The target is a TPR-like protein from Alternaria.

Target sequence: MPPMASSIHPDFRDDVTAAQARAADEKTERLFFEQQVAKRAGDMDRYMQLAQEMLQTRLGVYKSDSMPVGDAWCLIGSAYQRESKLQEAIAATEKSIEIHAAGNNEDNFLLAREQFCLIMEDMDNLPDAKEIRLRGASTGSMVCSSPQVCWAKCNLKRCS

Starting binder: MTEEEKEKFFEILKKEFGEKKAKIMVETLPFWMIRMELFKLAREAKPLLPRLSLQDILDEMVVVAYEARQSGEELSLEEIAAKAIEKLR

Predicted starting complex, target first:
Amino acid sequence: MPPMASSIHPDFRDDVTAAQARAADEKTERLFFEQQVAKRAGDMDRYMQLAQEMLQTRLGVYKSDSMPVGDAWCLIGSAYQRESKLQEAIAATEKSIEIHAAGNNEDNFLLAREQFCLIMEDMDNLPDAKEIRLRGASTGSMVCSSPQVCWAKCNLKRCS
Amino acid sequence: MTEEEKEKFFEILKKEFGEKKAKIMVETLPFWMIRMELFKLAREAKPLLPRLSLQDILDEMVVVAYEARQSGEELSLEEIAAKAIEKLR
Repeated sequence: MPPMASSIHPDFRDDVTAAQARAADEKTERLFFEQQVAKRAGDMDRYMQLAQEMLQTRLGVYKSDSMPVGDAWCLIGSAYQRESKLQEAIAATEKSIEIHAAGNNEDNFLLAREQFCLIMEDMDNLPDAKEIRLRGASTGSMVCSSPQVCWAKCNLKRCS
Repeated sequence: MTEEEKEKFFEILKKEFGEKKAKIMVETLPFWMIRMELFKLAREAKPLLPRLSLQDILDEMVVVAYEARQSGEELSLEEIAAKAIEKLR
């Protein structure tokens, strides 16, 4: 039994057709490559615009608590981080973490958690960020040191 | 993905999720399968590229996979990952 079958997303909205889902996936693929061009050019305004468009495109066909939407929120968190808008980056990445924790999307949860740690490093909170990342590889409890870090630690603990 | 592979996955998905959702999932499957399969390899590559985010590593692997498909190259997932790592070093 391929393990991939259990991780494919049944979270399309009930009113979505195969043609609509395919069109959305084709658009997100185009947006992805446009975003890679923007990243290489250092065009962070375009990078953010494309991340937001990808989220809207996925919301058009997927449920708001689905893995594809959770991944889109993580990408928005990365985009805010690149613009040094760290509070917005935290909020977007927390949405991704919450979605993936609830869905038991282990790999995507780890991606979002690593993104959160990178944001915390930008905030010069390295000891907490390094501790979260190391504990994310195993089950562990952590002492809370700030509201944002405490929330991340509690979610990581709950999901490990 | 070949039509044979699509039919095989459709039957698996139909059993688990029902026919309506399986039909939709098969139509979106190739993009999600590539990204999901490469995610494990990106995690394994992360220690080799500690200054890059996991997202950046995964994104480059997806770019390499797409470029191989467009050029008609048949690369394994491990070959895709190795090429992406070389480009990022």

All structures and binding outcomes here are computed predictions, not measurements.

## Step 1: W32V, D59W, Y66K

In the starting binder, Trp32 hydrogen-bonds to target Tyr62 and lies against Tyr62, Met67 and Pro68. On binder helix 3, Asp59 touches target Phe32 and Gln36, and Tyr66 touches target Glu29 and Phe33. With all three replaced, predicted binding is far weaker, and the starting design remains the current lead. The variant has no reliable placement on the target. Losing two aromatic surfaces or adding bulk at position 59 could each be responsible.

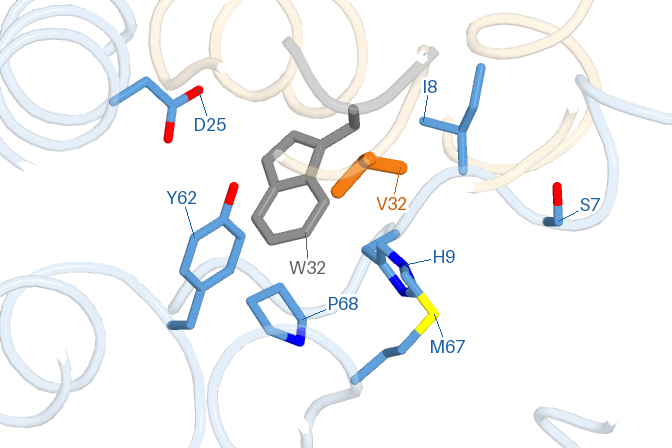
W32V overlaid on the earlier pose near target Tyr62, Met67 and Pro68, with the old side chain gray, the new one orange and target residues blue. The close-ups each come from a single predicted structure, whose polar contacts are dashed; some don't hold up in repeat predictions, and the text doesn't count them.

## Step 2: K21D

Binder Lys21, on helix 2, rests on target Pro10, near the like charge of target Lys63. The replacement comes out ahead in the prediction and is kept. Asp21 makes no lasting contact, the binder shifts, and its Arg69 loses a salt bridge to target Glu29. Relief of repulsion is possible, but the shift leaves the cause unclear.

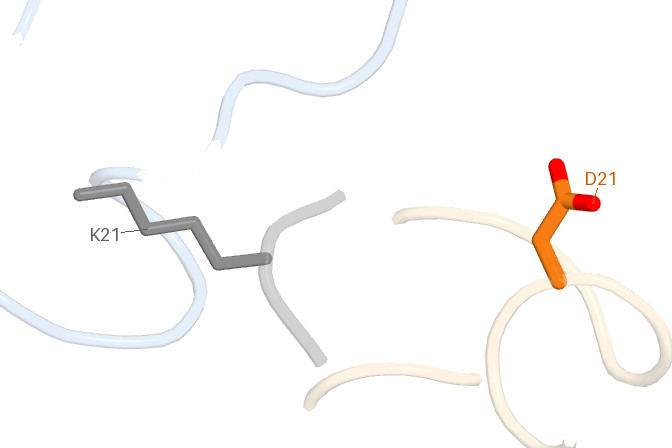
K21D, with the old binder overlaid on the new pose and no target residue near enough to draw.

## Step 3: D21K, K40Q, V62L

Binder Asp21 and Lys40 have no stable partners, while Val62 touches target Phe32. Predicted binding is stronger, and all three replacements carry forward. The restored Lys21 grazes target Phe12, Gln40 stays free, and Leu62 keeps the Phe32 contact. The pose moves again, bringing binder Ile24 and Met25 onto target Phe12. Since the design now beats the start with lysine back in place, Gln40, Leu62 or both appear useful; leucine may cover the target ring better.

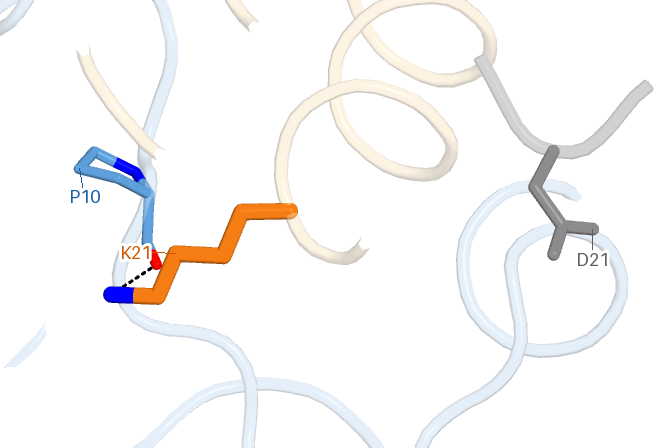
D21K near target Pro10, with the old binder overlaid on the new pose.

## Step 4: L13F, Q55R

Binder Leu13, on helix 1, has no regular contact, and Gln55, on helix 3, leans on target Leu111. The pair strengthens predicted binding and joins the current lead. Phe13 only brushes target Ile8. Arg55 retains Leu111, adding a salt bridge to target Asp71 and a backbone hydrogen bond to target Glu114. Its long, positive side chain plausibly suits this partly greasy, partly acidic patch, though neither replacement is tested alone.

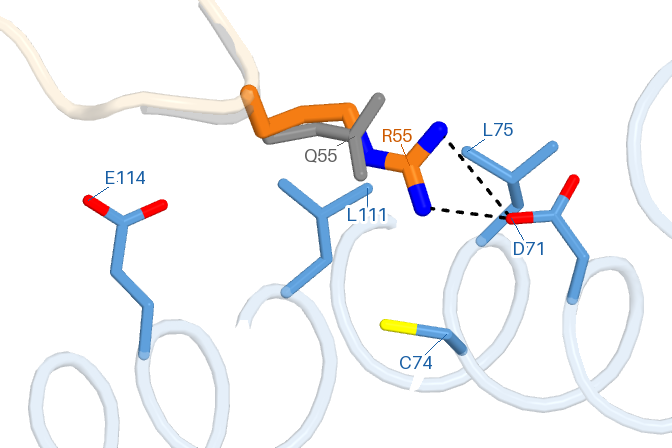
Q55R among target Asp71, Leu111 and Glu114.

## Step 5: F17W, D59L

Binder Phe17 sits on target Pro10, while Asp59 contacts target Phe32 and hydrogen-bonds to Gln36. This variant falls far behind in the prediction and is dropped. No dependable pose emerges. Leucine cannot make the aspartate's side-chain hydrogen bond, which may matter, but so may the larger ring at position 17.

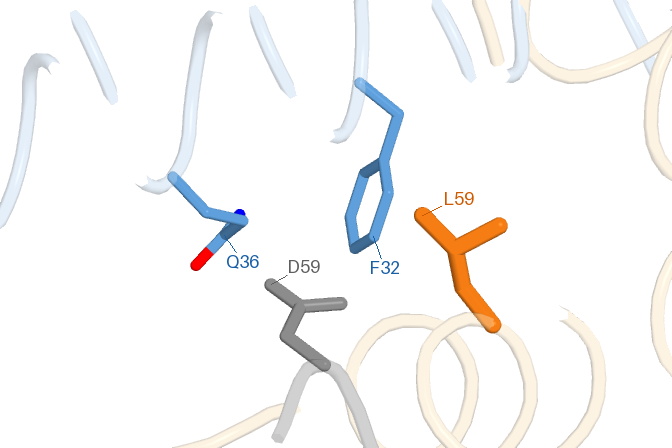
D59L overlaid on the earlier pose beside target Phe32 and Gln36.

## Step 6: K87N

Binder Lys87, on helix 4, lies near another positive residue, target Arg40. Predicted binding is essentially unchanged, so lysine stays. Asn87 finds no partner, suggesting that the repulsion it removes costs little.

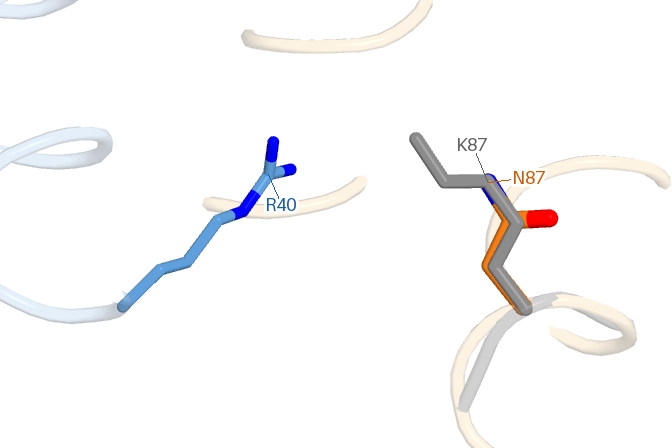
K87N near target Arg40.

## Step 7: D59L, L62F

Binder Asp59 and Leu62 both meet target Phe32, and the aspartate also bonds to target Gln36. Replacing them makes predicted binding much weaker, and the current lead stands. The complex cannot be modelled with confidence. D59L is shared with step 5, which casts suspicion on it, although phenylalanine could also crowd the site.

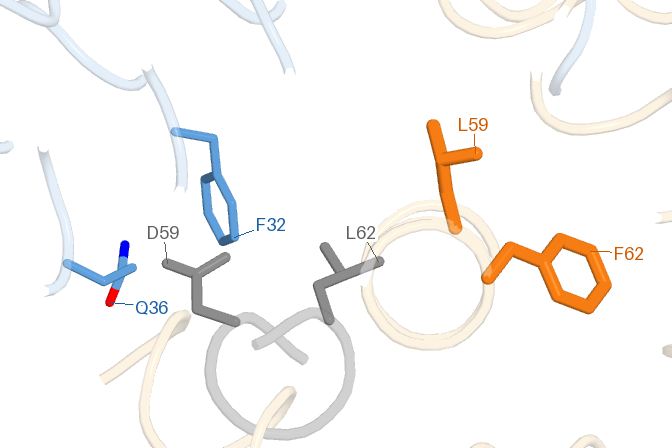
D59L and L62F overlaid on the earlier pose at target Phe32 and Gln36.

## Step 8: F17H, K21R, L54Q

Binder Phe17 touches target Pro10, and Lys21 is near target Lys63. Binder Leu54 contacts target Leu111 and bonds through its backbone to Glu114. The variant comes out behind in the prediction and is set aside. Arg21 gains hydrogen bonds to the target backbone at Phe12 and Arg13, His17 skims target Asp11, and Gln54 keeps the leucine's partners. Making two hydrophobic positions polar may cost more than the new bonds return.

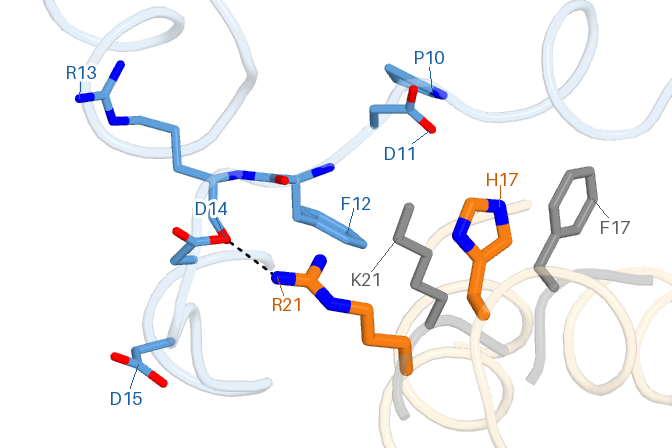
K21R and F17H along the target stretch from Pro10 to Asp15.

## Step 9: I12E, E67I

Binder Ile12 has no settled contact, and Glu67 lies against target Phe33. The prediction is about level, and neither replacement is kept. Glu12 remains unengaged and Ile67 touches the same ring, so a greasier side chain brings no evident benefit here.

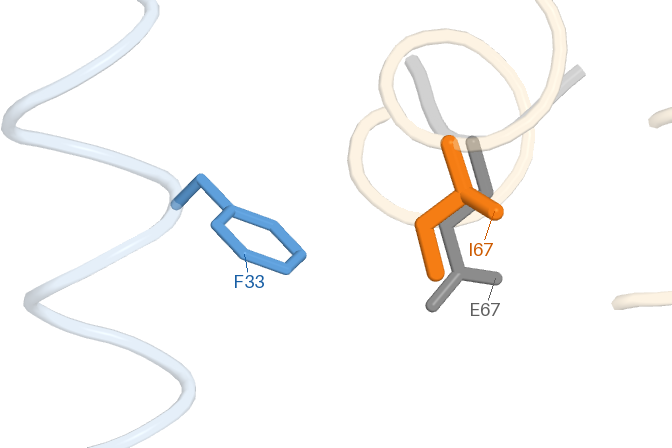
E67I beside target Phe33.

## Step 10: I24V, Q40K

Binder Ile24 nestles against target Phe12 and Ala18, while Gln40 just reaches target Asp107. Predicted binding weakens, and the current lead holds. In a shifted pose, Val24 meets target Ile8 instead, and Lys40 has no lasting partner. The shorter valine may fit less well by Phe12, though losing the glutamine may also contribute.

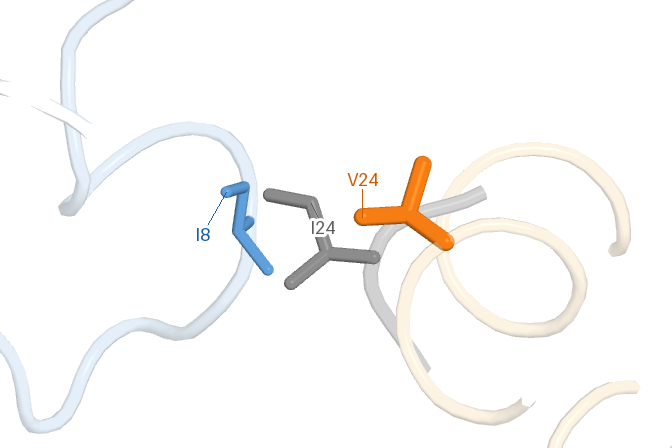
I24V near target Ile8, with the old binder overlaid on the new pose.

## Step 11: F9Y, M36Y

Binder Phe9 and Met36 both touch target Met4, and Met36 also reaches target Ser7. The two tyrosines come out ahead in the prediction and are adopted. Tyr36 rests on target Pro3, and Tyr9 lightly touches target Ile8. Elsewhere, binder Met33 gains contact with Ile8, while Gln40 forms a hydrogen bond and Arg43 a salt bridge with target Asp107. Aromatic rings pair well with proline, but the gain may equally reflect better seating of helix 2.

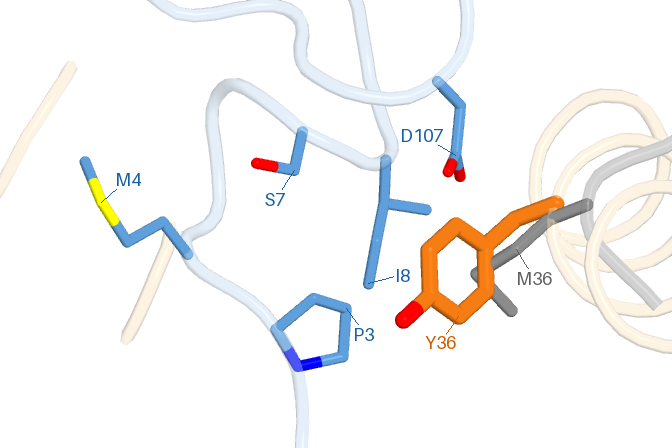
M36Y with target Pro3, Met4, Ser7, Ile8 and Asp107.

## Step 12: F17Y, E67L

Binder Phe17 now contacts target Ala5, Ser6 and Asp11, and Glu67 still meets target Phe33. Predicted binding hardly moves, so the current lead is retained. Tyr17 keeps Asp11 and hydrogen-bonds to the backbone of target His9, perhaps offsetting its lost packing. Leu67 stays on Phe33, as isoleucine does in step 9.

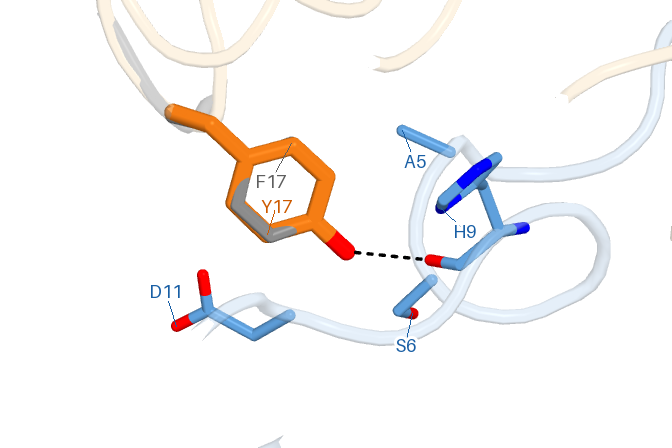
F17Y among target Ala5, Ser6, His9 and Asp11.

## Step 13: W32R, L58V

Binder Trp32 is surrounded by target His9, Pro10, Asp25, Met67, Pro68 and its hydrogen-bond partner Tyr62. Binder Leu58 has only glancing contact with target Leu111. The variant lands far behind in the prediction and is discarded. Arg32 forms a salt bridge with Asp25 and bonds to the backbone of target Ile8, but leaves Tyr62, Met67 and Pro68; Val58 has no stable contact. The new polar links probably cannot replace the broad tryptophan ring.

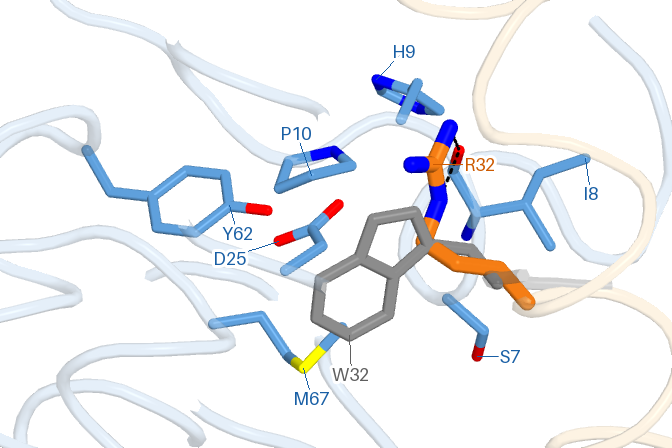
W32R amid target Ile8, Pro10, Asp25, Tyr62 and Met67.

## Step 14: K8E, L48K

Neither binder Lys8 nor Leu48 consistently touches the target. Predicted binding stays about the same, and the replacements are not adopted. The new side chains are equally unengaged, which likely explains the tolerance.

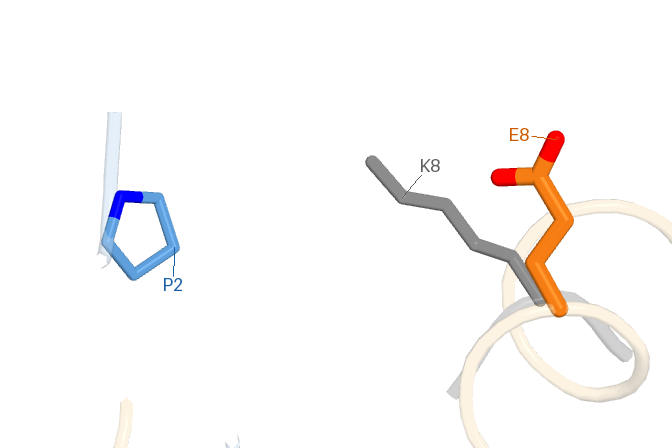
K8E near target Pro2.

## Step 15: K23N

Binder Lys23, on helix 2, has no regular target partner. The prediction is roughly a tie, leaving the current lead in place. Asn23 has none either, so this position appears to contribute little.

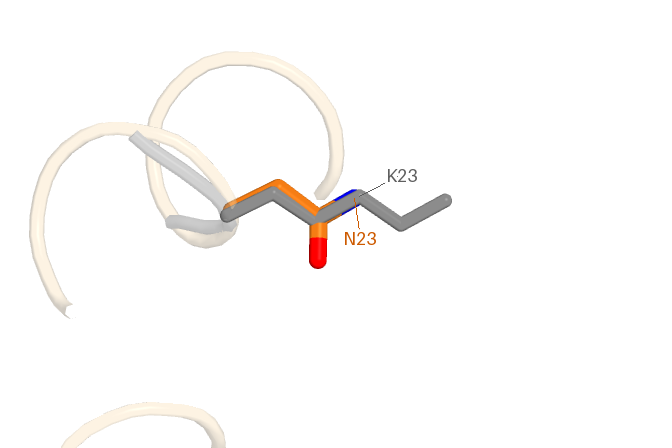
K23N, with no target residue close enough to show.

## Step 16: I12E, F17Y, I34E

Binder Ile12 now touches target Ala5, Phe17 meets target Ala5, Ser6 and Asp11, and Ile34 has no settled contact. The variant runs level in the prediction and is not carried forward. Glu12 keeps Ala5, and Tyr17 keeps only Asp11. Among other changes, binder Arg35 gains a salt bridge to target Asp71, while Asp59 loses its hydrogen bond to target Gln36. Gains and losses may cancel, and that bond alone seems unlikely to explain steps 5 and 7.

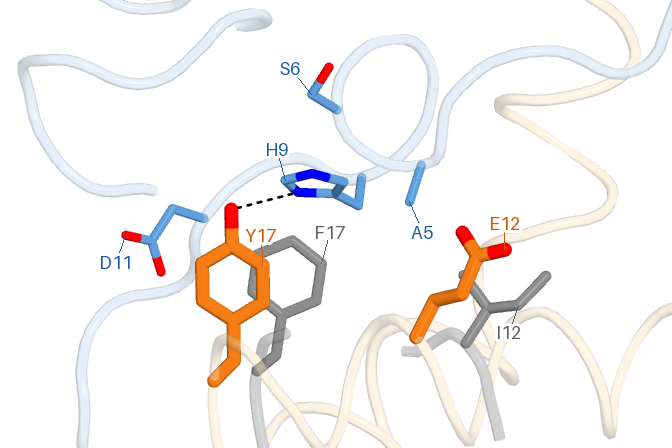
F17Y and I12E with target Ala5, Ser6, His9 and Asp11.

## Step 17: W32F, L62Y

Binder Trp32 reaches from target His9, Pro10 and Asp25 across to Tyr62, Met67 and Pro68, while binder Leu62 touches target Phe32. Predicted binding is far weaker, and both replacements are rejected. The new phenylalanine keeps only target Tyr62, Met67 and Pro68, without the hydrogen bond. The new tyrosine still meets target Phe32. The smaller ring at binder position 32 probably cannot span its site, though extra bulk at 62 may share the blame.

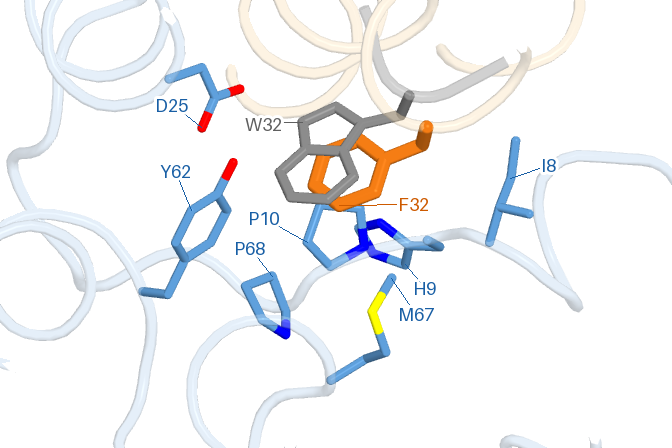
W32F among target His9, Pro10, Asp25, Tyr62, Met67 and Pro68.

## The resulting design

The best design comes from step 11 and carries F9Y, L13F, M36Y, K40Q, Q55R and V62L. Its predicted binding is far stronger than the start's, and its interface is modelled with confidence.

Final binder: MTEEEKEKYFEIFKKEFGEKKAKIMVETLPFWMIRYELFQLAREAKPLLPRLSLRDILDEMLVVAYEARQSGEELSLEEIAAKAIEKLR

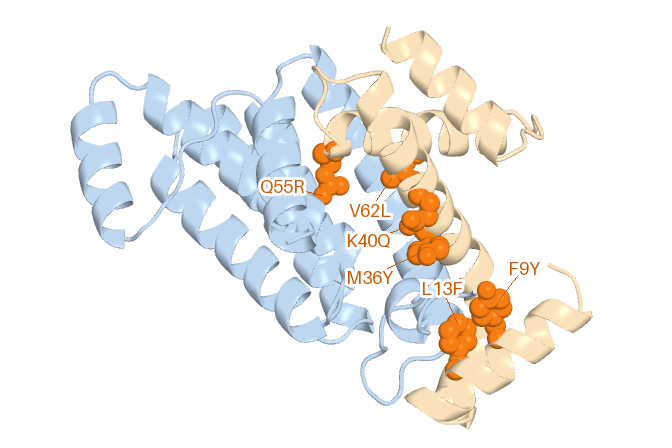
The final complex, with the target pale blue, the binder pale orange and side chains that differ from the start as orange spheres.

On binder helix 2, the predictions favor tryptophan at 32, which spans target His9 to Pro68 and hydrogen-bonds to Tyr62. They also favor hydrophobic Ile24 and Met25 against target Phe12, tyrosine at 36 on target Pro3, and the hydrogen-bond donors Gln40 and Arg43 facing target Asp107. On helix 1, phenylalanine or tyrosine serves at 17.

On helix 3, the favored pattern is leucine at 54 on target Leu111, arginine at 55 reaching target Asp71, and small, polar Asp59 with medium-sized Leu62 around target Phe32. Binder positions 8, 12, 23, 34, 48, 67 and 87 tolerate the replacements tried, without predicted gain.

The predictions argue against replacing Trp32, putting leucine or tryptophan at 59, or putting an aromatic ring at 62. Every large loss includes at least one of these, although none is tested alone. New salt bridges and hydrogen bonds also appear to be a poor trade when they cost established hydrophobic packing.